# Substitutions in a minibinder against a leucine-rich repeat protein

The target is a leucine-rich repeat domain-containing protein, or possibly one domain of it: MLAACSNDDKDEAPPVPDGMVMTTAAPVGEEIQFLFAKDDEPLVKGATEVRREWEHMSLRTYRVVTQTITITGRVTHLECYGIKLTRLDVRGNKHLKTLRCGYNLLTSLNVNGCVQLEYLDCSANQLTLLNASACTRLKAVTCFKNRLTYESVKLPKVGNGTLMFKNTKEGDTQKLTPTQVTELKKKGWKVEQWRWNNEDYPGE

The starting binder has 76 residues: MKKYGEVIAELEIKLPNGSKISVRIYRDEENPNGYYVVAYLRFPFGGGALAKYAKSLEEAIEKLAEMIKKLLEFVA

The target site spans strands and loops. It offers acidic side chains (E53, E55, E79, D121), aromatic rings (Y81, Y103, F144) and a tryptophan-bearing loop (W194, W196). All structures and binding outcomes here are computed, not measured in an assay. Each trial modifies the template, meaning the best design so far.

## Trial 1: S22N

Binder S22, in strand 2, has no stable contact with the target. In the S22N variant, predicted binding is about as strong as in the template. Asparagine makes no lasting contact either, which probably explains the indifference. The template is kept.

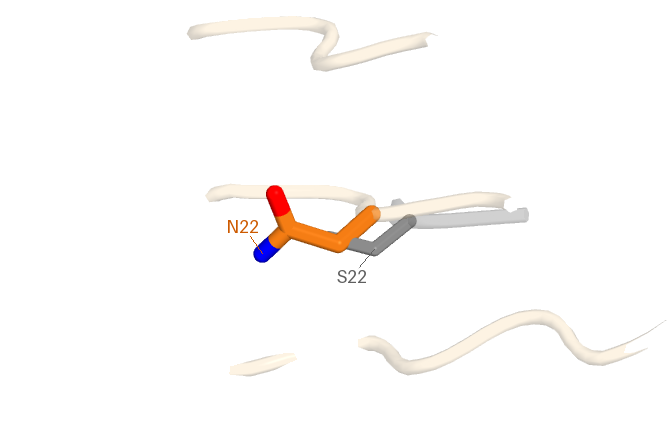
S22N, with no target residue near enough to draw; close-ups show the old side chain in gray, the new in orange and target residues in blue. In every panel, a dashed line is a polar contact in that particular model; some don't hold up in repeat predictions, and the text doesn't count them.

## Trial 2: M1F

M1, at the binder's N-terminus, rests against target E49. The variant is predicted to bind about as tightly as the template. Phenylalanine lies against target W54 instead, apparently an even trade, and is not adopted.

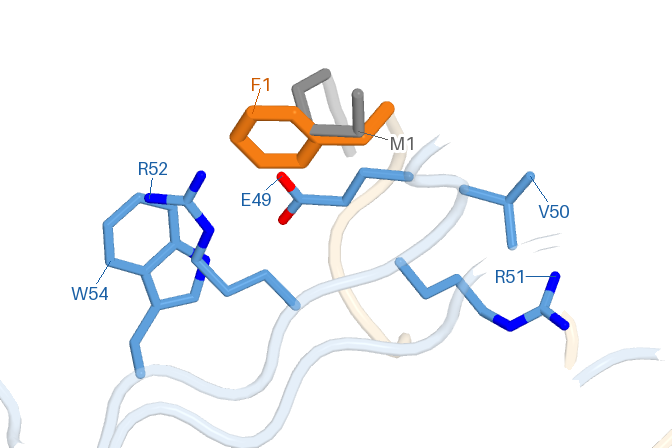
M1F with target E49, R52 and W54.

## Trial 3: L50Q

Binder L50, in strand 4, only grazes target Q33. Following L50Q, modelled binding is enhanced. Glutamine packs against target Y81, and its amide may suit this partly polar surface better than leucine does. Binder N17 and P44 also gain contacts with target N197 and N198, while binder V75 leaves target W196. L50Q enters the template.

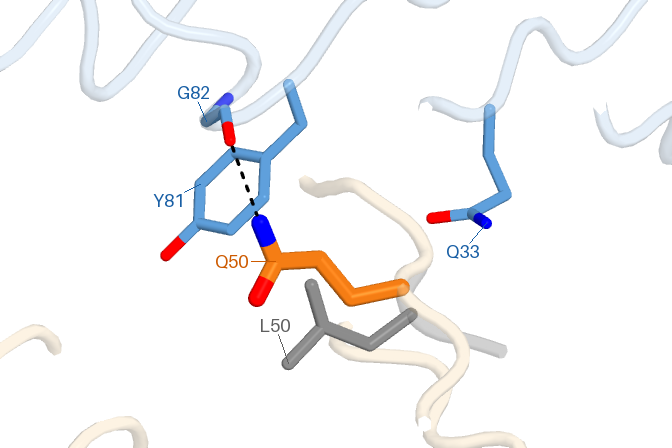
L50Q with target Q33, Y81 and G82.

## Trial 4: A51Q

Binder A51, also in strand 4, sits against target Q33 and hydrogen-bonds to it through the backbone. With A51Q introduced, predicted affinity falls. Glutamine keeps those contacts and adds hydrogen bonds to target E31 and T61, but binder Y40 shifts from target L35 to M57. The new bonds may not repay the cost of accommodating a longer, polar side chain. Alanine stays.

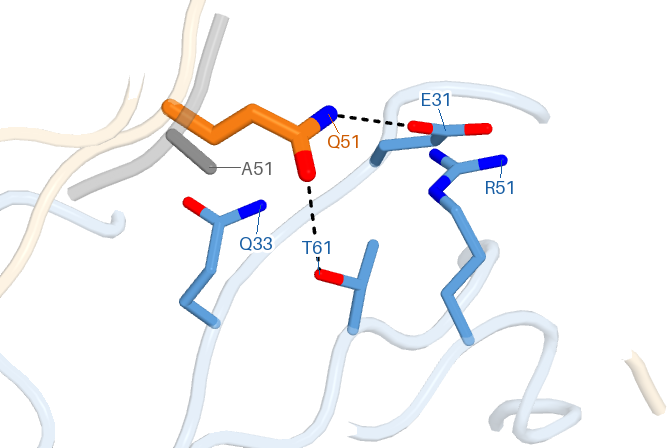
A51Q with target E31, Q33 and T61.

## Trial 5: E73Q

E73, in the binder's helix, makes a backbone hydrogen bond with target K169. Versus the template, E73Q is predicted to bind worse. Glutamine packs against and hydrogen-bonds to target Y103, while binder Y36 loses its hydrogen bond to target R51 and binder Y40 leaves target L35. These distant losses suggest a shifted pose that outweighs the local gain. Glutamate is retained.

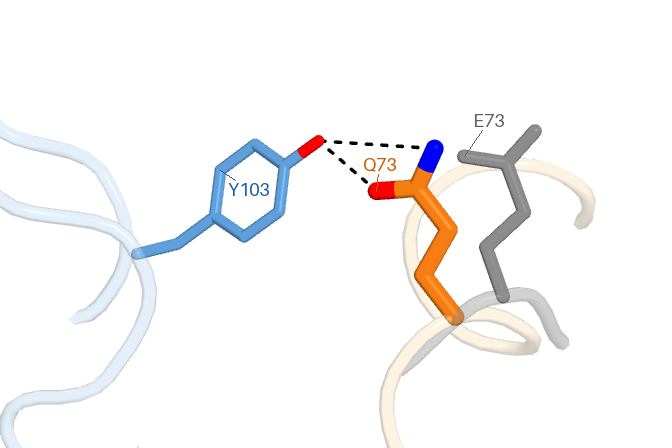
E73Q with target Y103, the old binder laid onto the new pose.

## Trial 6: R24Q

Binder R24, in strand 2, forms a salt bridge with target E53. Computed binding strength for R24Q seems far lower than for the template, and the variant cannot be placed reliably on the target. Neutral glutamine cannot form a salt bridge, so the positive charge is probably an anchor. Arginine stays.

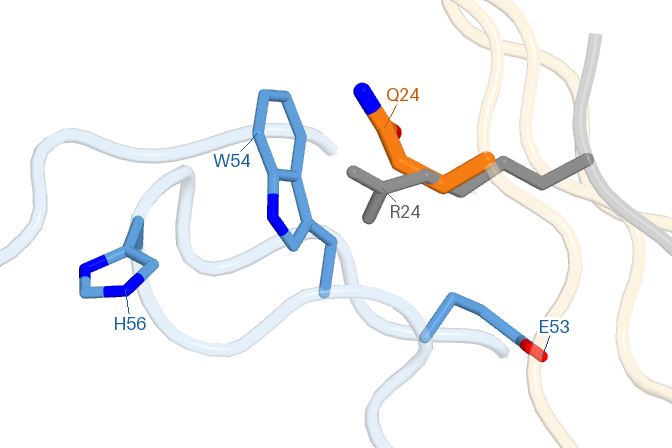
R24Q with target E53, W54 and H56.

## Trial 7: F43V

Binder F43, in strand 3, packs against target F144. In the F43V variant, predicted binding is weaker than in the template. Valine holds no stable target contact and is presumably too short to replace the ring. Small gains elsewhere, such as binder F45 reaching target M164, do not compensate, and the substitution is dropped.

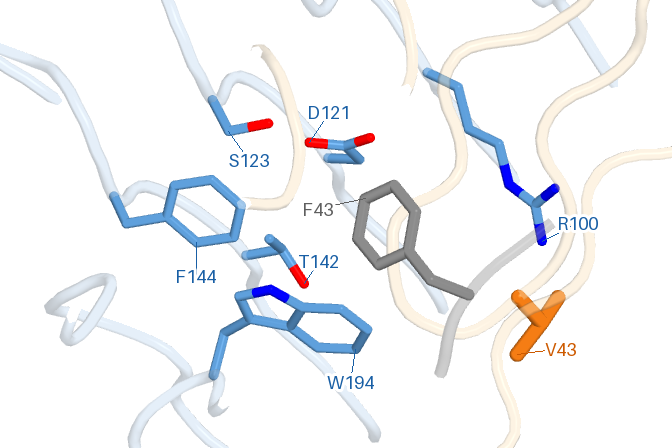
F43V with target T142, F144 and W194.

## Trial 8: F43R

Arginine now replaces the same binder ring beside target F144. This variant is predicted to bind less tightly than the template. It forms a salt bridge with target D121, but the F144 packing disappears, as does the backbone hydrogen bond from binder G47 to D121. An ion pair seems a poor exchange for aromatic packing here, and F43 remains.

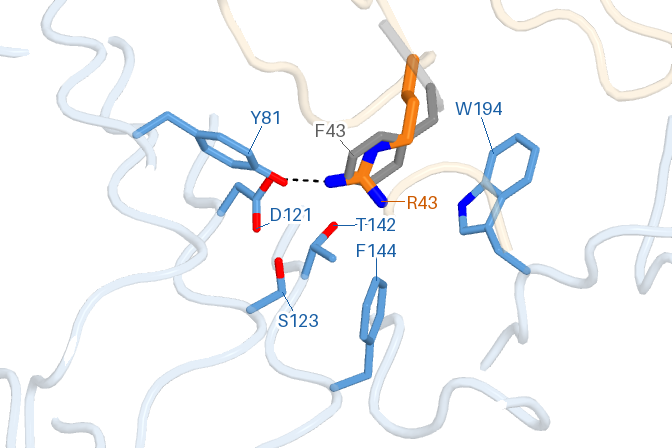
F43R with target D121, F144 and W194.

## Trial 9: K2P

K2, in the binder's opening loop, brushes target V50 and R52. Following K2P, modelled binding is essentially unaltered. Proline still skims R52, so this position seems to contribute little. Binder N17 and P44 lose their contacts with target N197 and N198 at no evident cost. The template is unchanged.

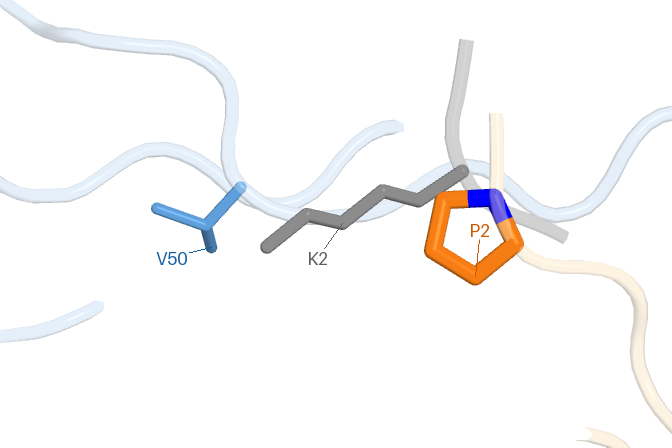
K2P with target V50.

## Trial 10: G48K

Binder G48, in strand 4, lies in faint contact with target E79 and Y81. With G48K introduced, predicted affinity falls sharply, and no trustworthy pose emerges. Although lysine could in principle pair with E79, there is probably no room for it where glycine lets the backbone approach the target. Glycine stays.

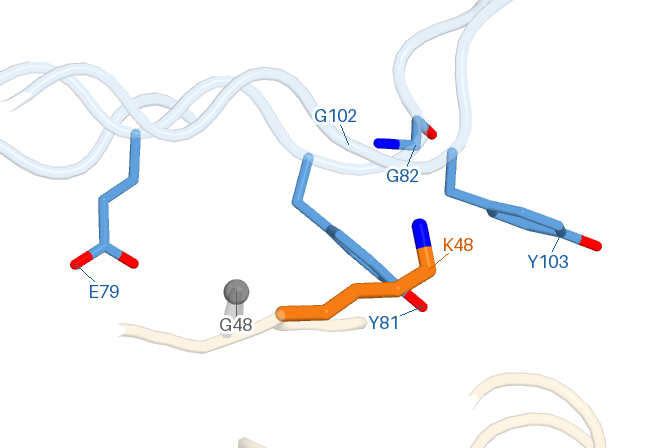
G48K laid onto the template's pose, with target E79, Y81 and Y103.

## Trial 11: A51S

Serine replaces binder A51, which packs against target Q33 and shares a backbone hydrogen bond with it. Versus the template, A51S is predicted to bind far worse, with its placement uncertain. Since glutamine also fared poorly, the position may prefer a nonpolar side chain, though the contacts do not explain so large a loss. Alanine is kept.

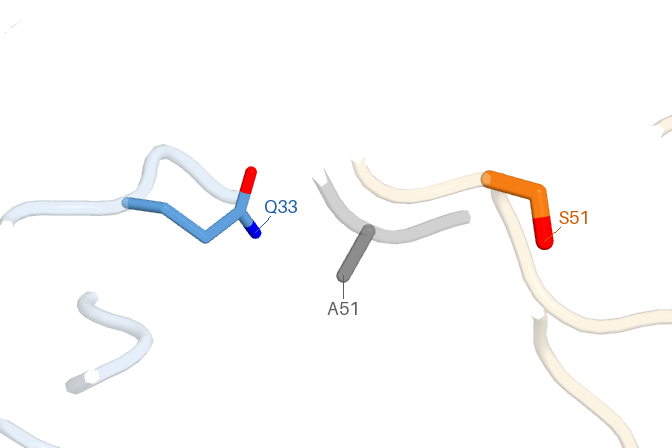
A51S laid onto the template's pose, with target Q33.

## Trial 12: N17Y

N17, in a binder loop, touches target W194, W196 and N197 and hydrogen-bonds to the W196 backbone. Computed binding strength for N17Y seems level with the template. Tyrosine keeps the W196 and N197 packing but gives up the rest. Its broad ring may offset those losses, but it is not adopted.

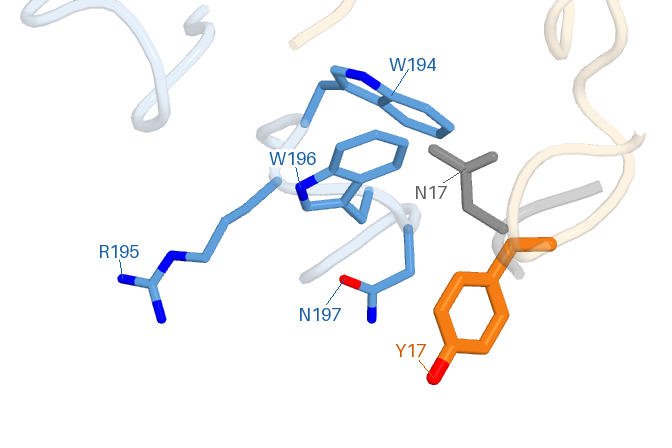
N17Y with target W194, W196 and N197.

## Trial 13: K3Q

Binder K3, near the N-terminus, rests against target W54. In the K3Q variant, predicted binding is weaker than in the template. Glutamine still touches W54, and the contacts lost elsewhere are those that K2P shed harmlessly, so the contacts leave this result unexplained. Lysine stays.

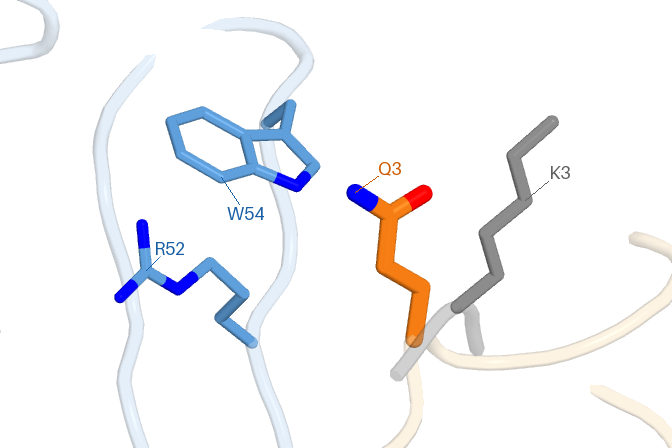
K3Q with target R52 and W54.

## Trial 14: L15S

Binder L15, in strand 1, has no persistent target contact in the current template. The L15S variant is predicted to bind more tightly. Serine packs against target W196 and hydrogen-bonds to its backbone, while binder S19 and I21 also gain contact with W196. The smaller side chain plausibly lets the tryptophan settle closer, outweighing losses such as the hydrogen bond from binder Y36 to target R51. L15S joins L50Q in the template.

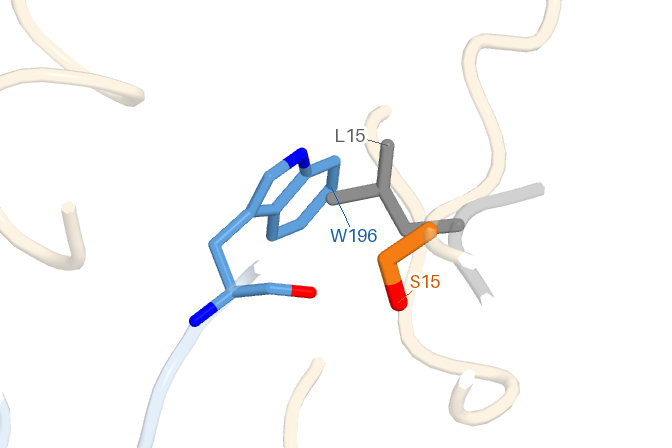
L15S with target W196.

## Trial 15: L71F

L71, in the binder's helix, packs against target Y81. Following L71F, modelled binding is enhanced. Phenylalanine keeps that partner, and binder F74 now reaches target F144. A fuller aromatic cluster likely outweighs the contacts lost by binder K2, K3 and Y4. L71F is carried forward.

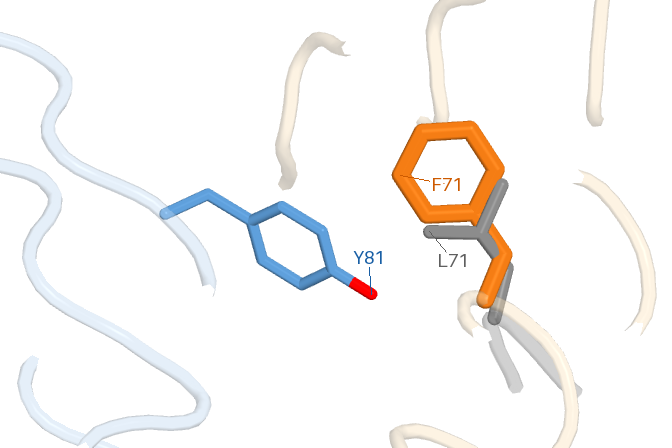
L71F with target Y81.

## Trial 16: F43A

In this template, binder F43 contacts both target F144 and W194. With F43A introduced, predicted affinity falls. Alanine only grazes target R100 and W194, and binder F74 loses target F144 as well. As with valine and arginine, the missing ring is the likely cause. F43 is kept.

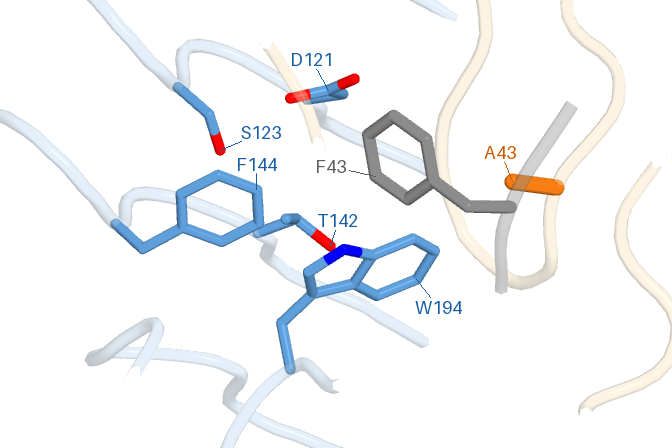
F43A with target T142, F144 and W194.

## Trial 17: L41G

Binder L41, in strand 3, packs against target W196. Versus the template, L41G is predicted to bind far worse, and no reliable complex is modelled. Glycine removes a hydrophobic surface beside the tryptophan and may also destabilize the strand. Leucine stays.

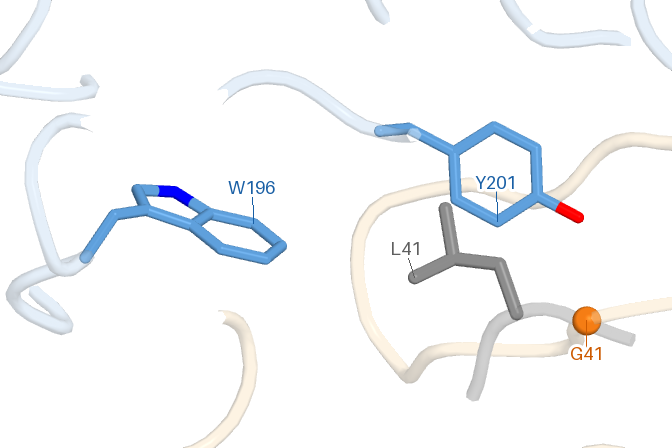
L41G with target W196 and Y201.

## The resulting design

The best design carries L15S+L50Q+L71F. It is predicted to bind far better than the start, with a confidently modelled interface.

Its sequence is: MKKYGEVIAELEIKSPNGSKISVRIYRDEENPNGYYVVAYLRFPFGGGAQAKYAKSLEEAIEKLAEMIKKFLEFVA

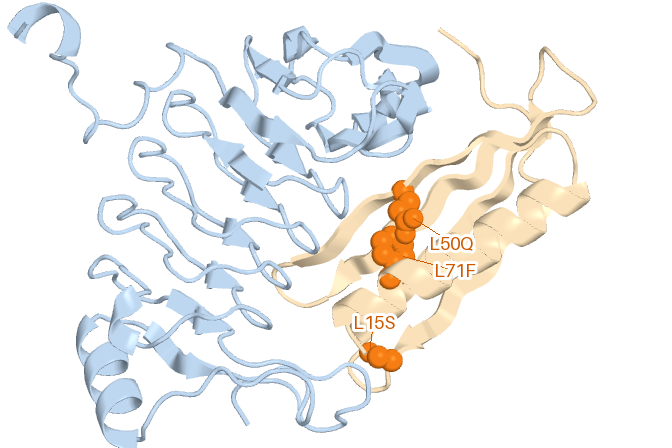
The final complex, with the target in pale blue, the binder in pale orange and side chains that differ from the start as orange spheres.

## What this target wants from a binder

The predictions favor close packing around the target's aromatic residues. Target F144 and W194 suit a ring at binder position 43. Target Y81 suits phenylalanine at binder 71 and glutamine at 50, while target W196 suits leucine at binder 41 and a small hydrogen-bonding serine at 15. Binder F45 and F74 also pack extensively, though neither is varied here.

The models also favor arginine at binder 24, facing target E53 and E55, with glycine at binder 48 and alanine at 51. Binder K3 and E73 are better left than changed to glutamine, for less clear reasons. Binder positions 1, 2, 17 and 22 tolerate the substitutions tried.

The changes to avoid, on these predictions, are neutralizing binder 24, stripping the side chain at 41, removing the ring at 43, crowding 48 and making 51 polar. A new hydrogen bond or salt bridge does not by itself improve predicted binding, so each should be weighed against the packing it displaces.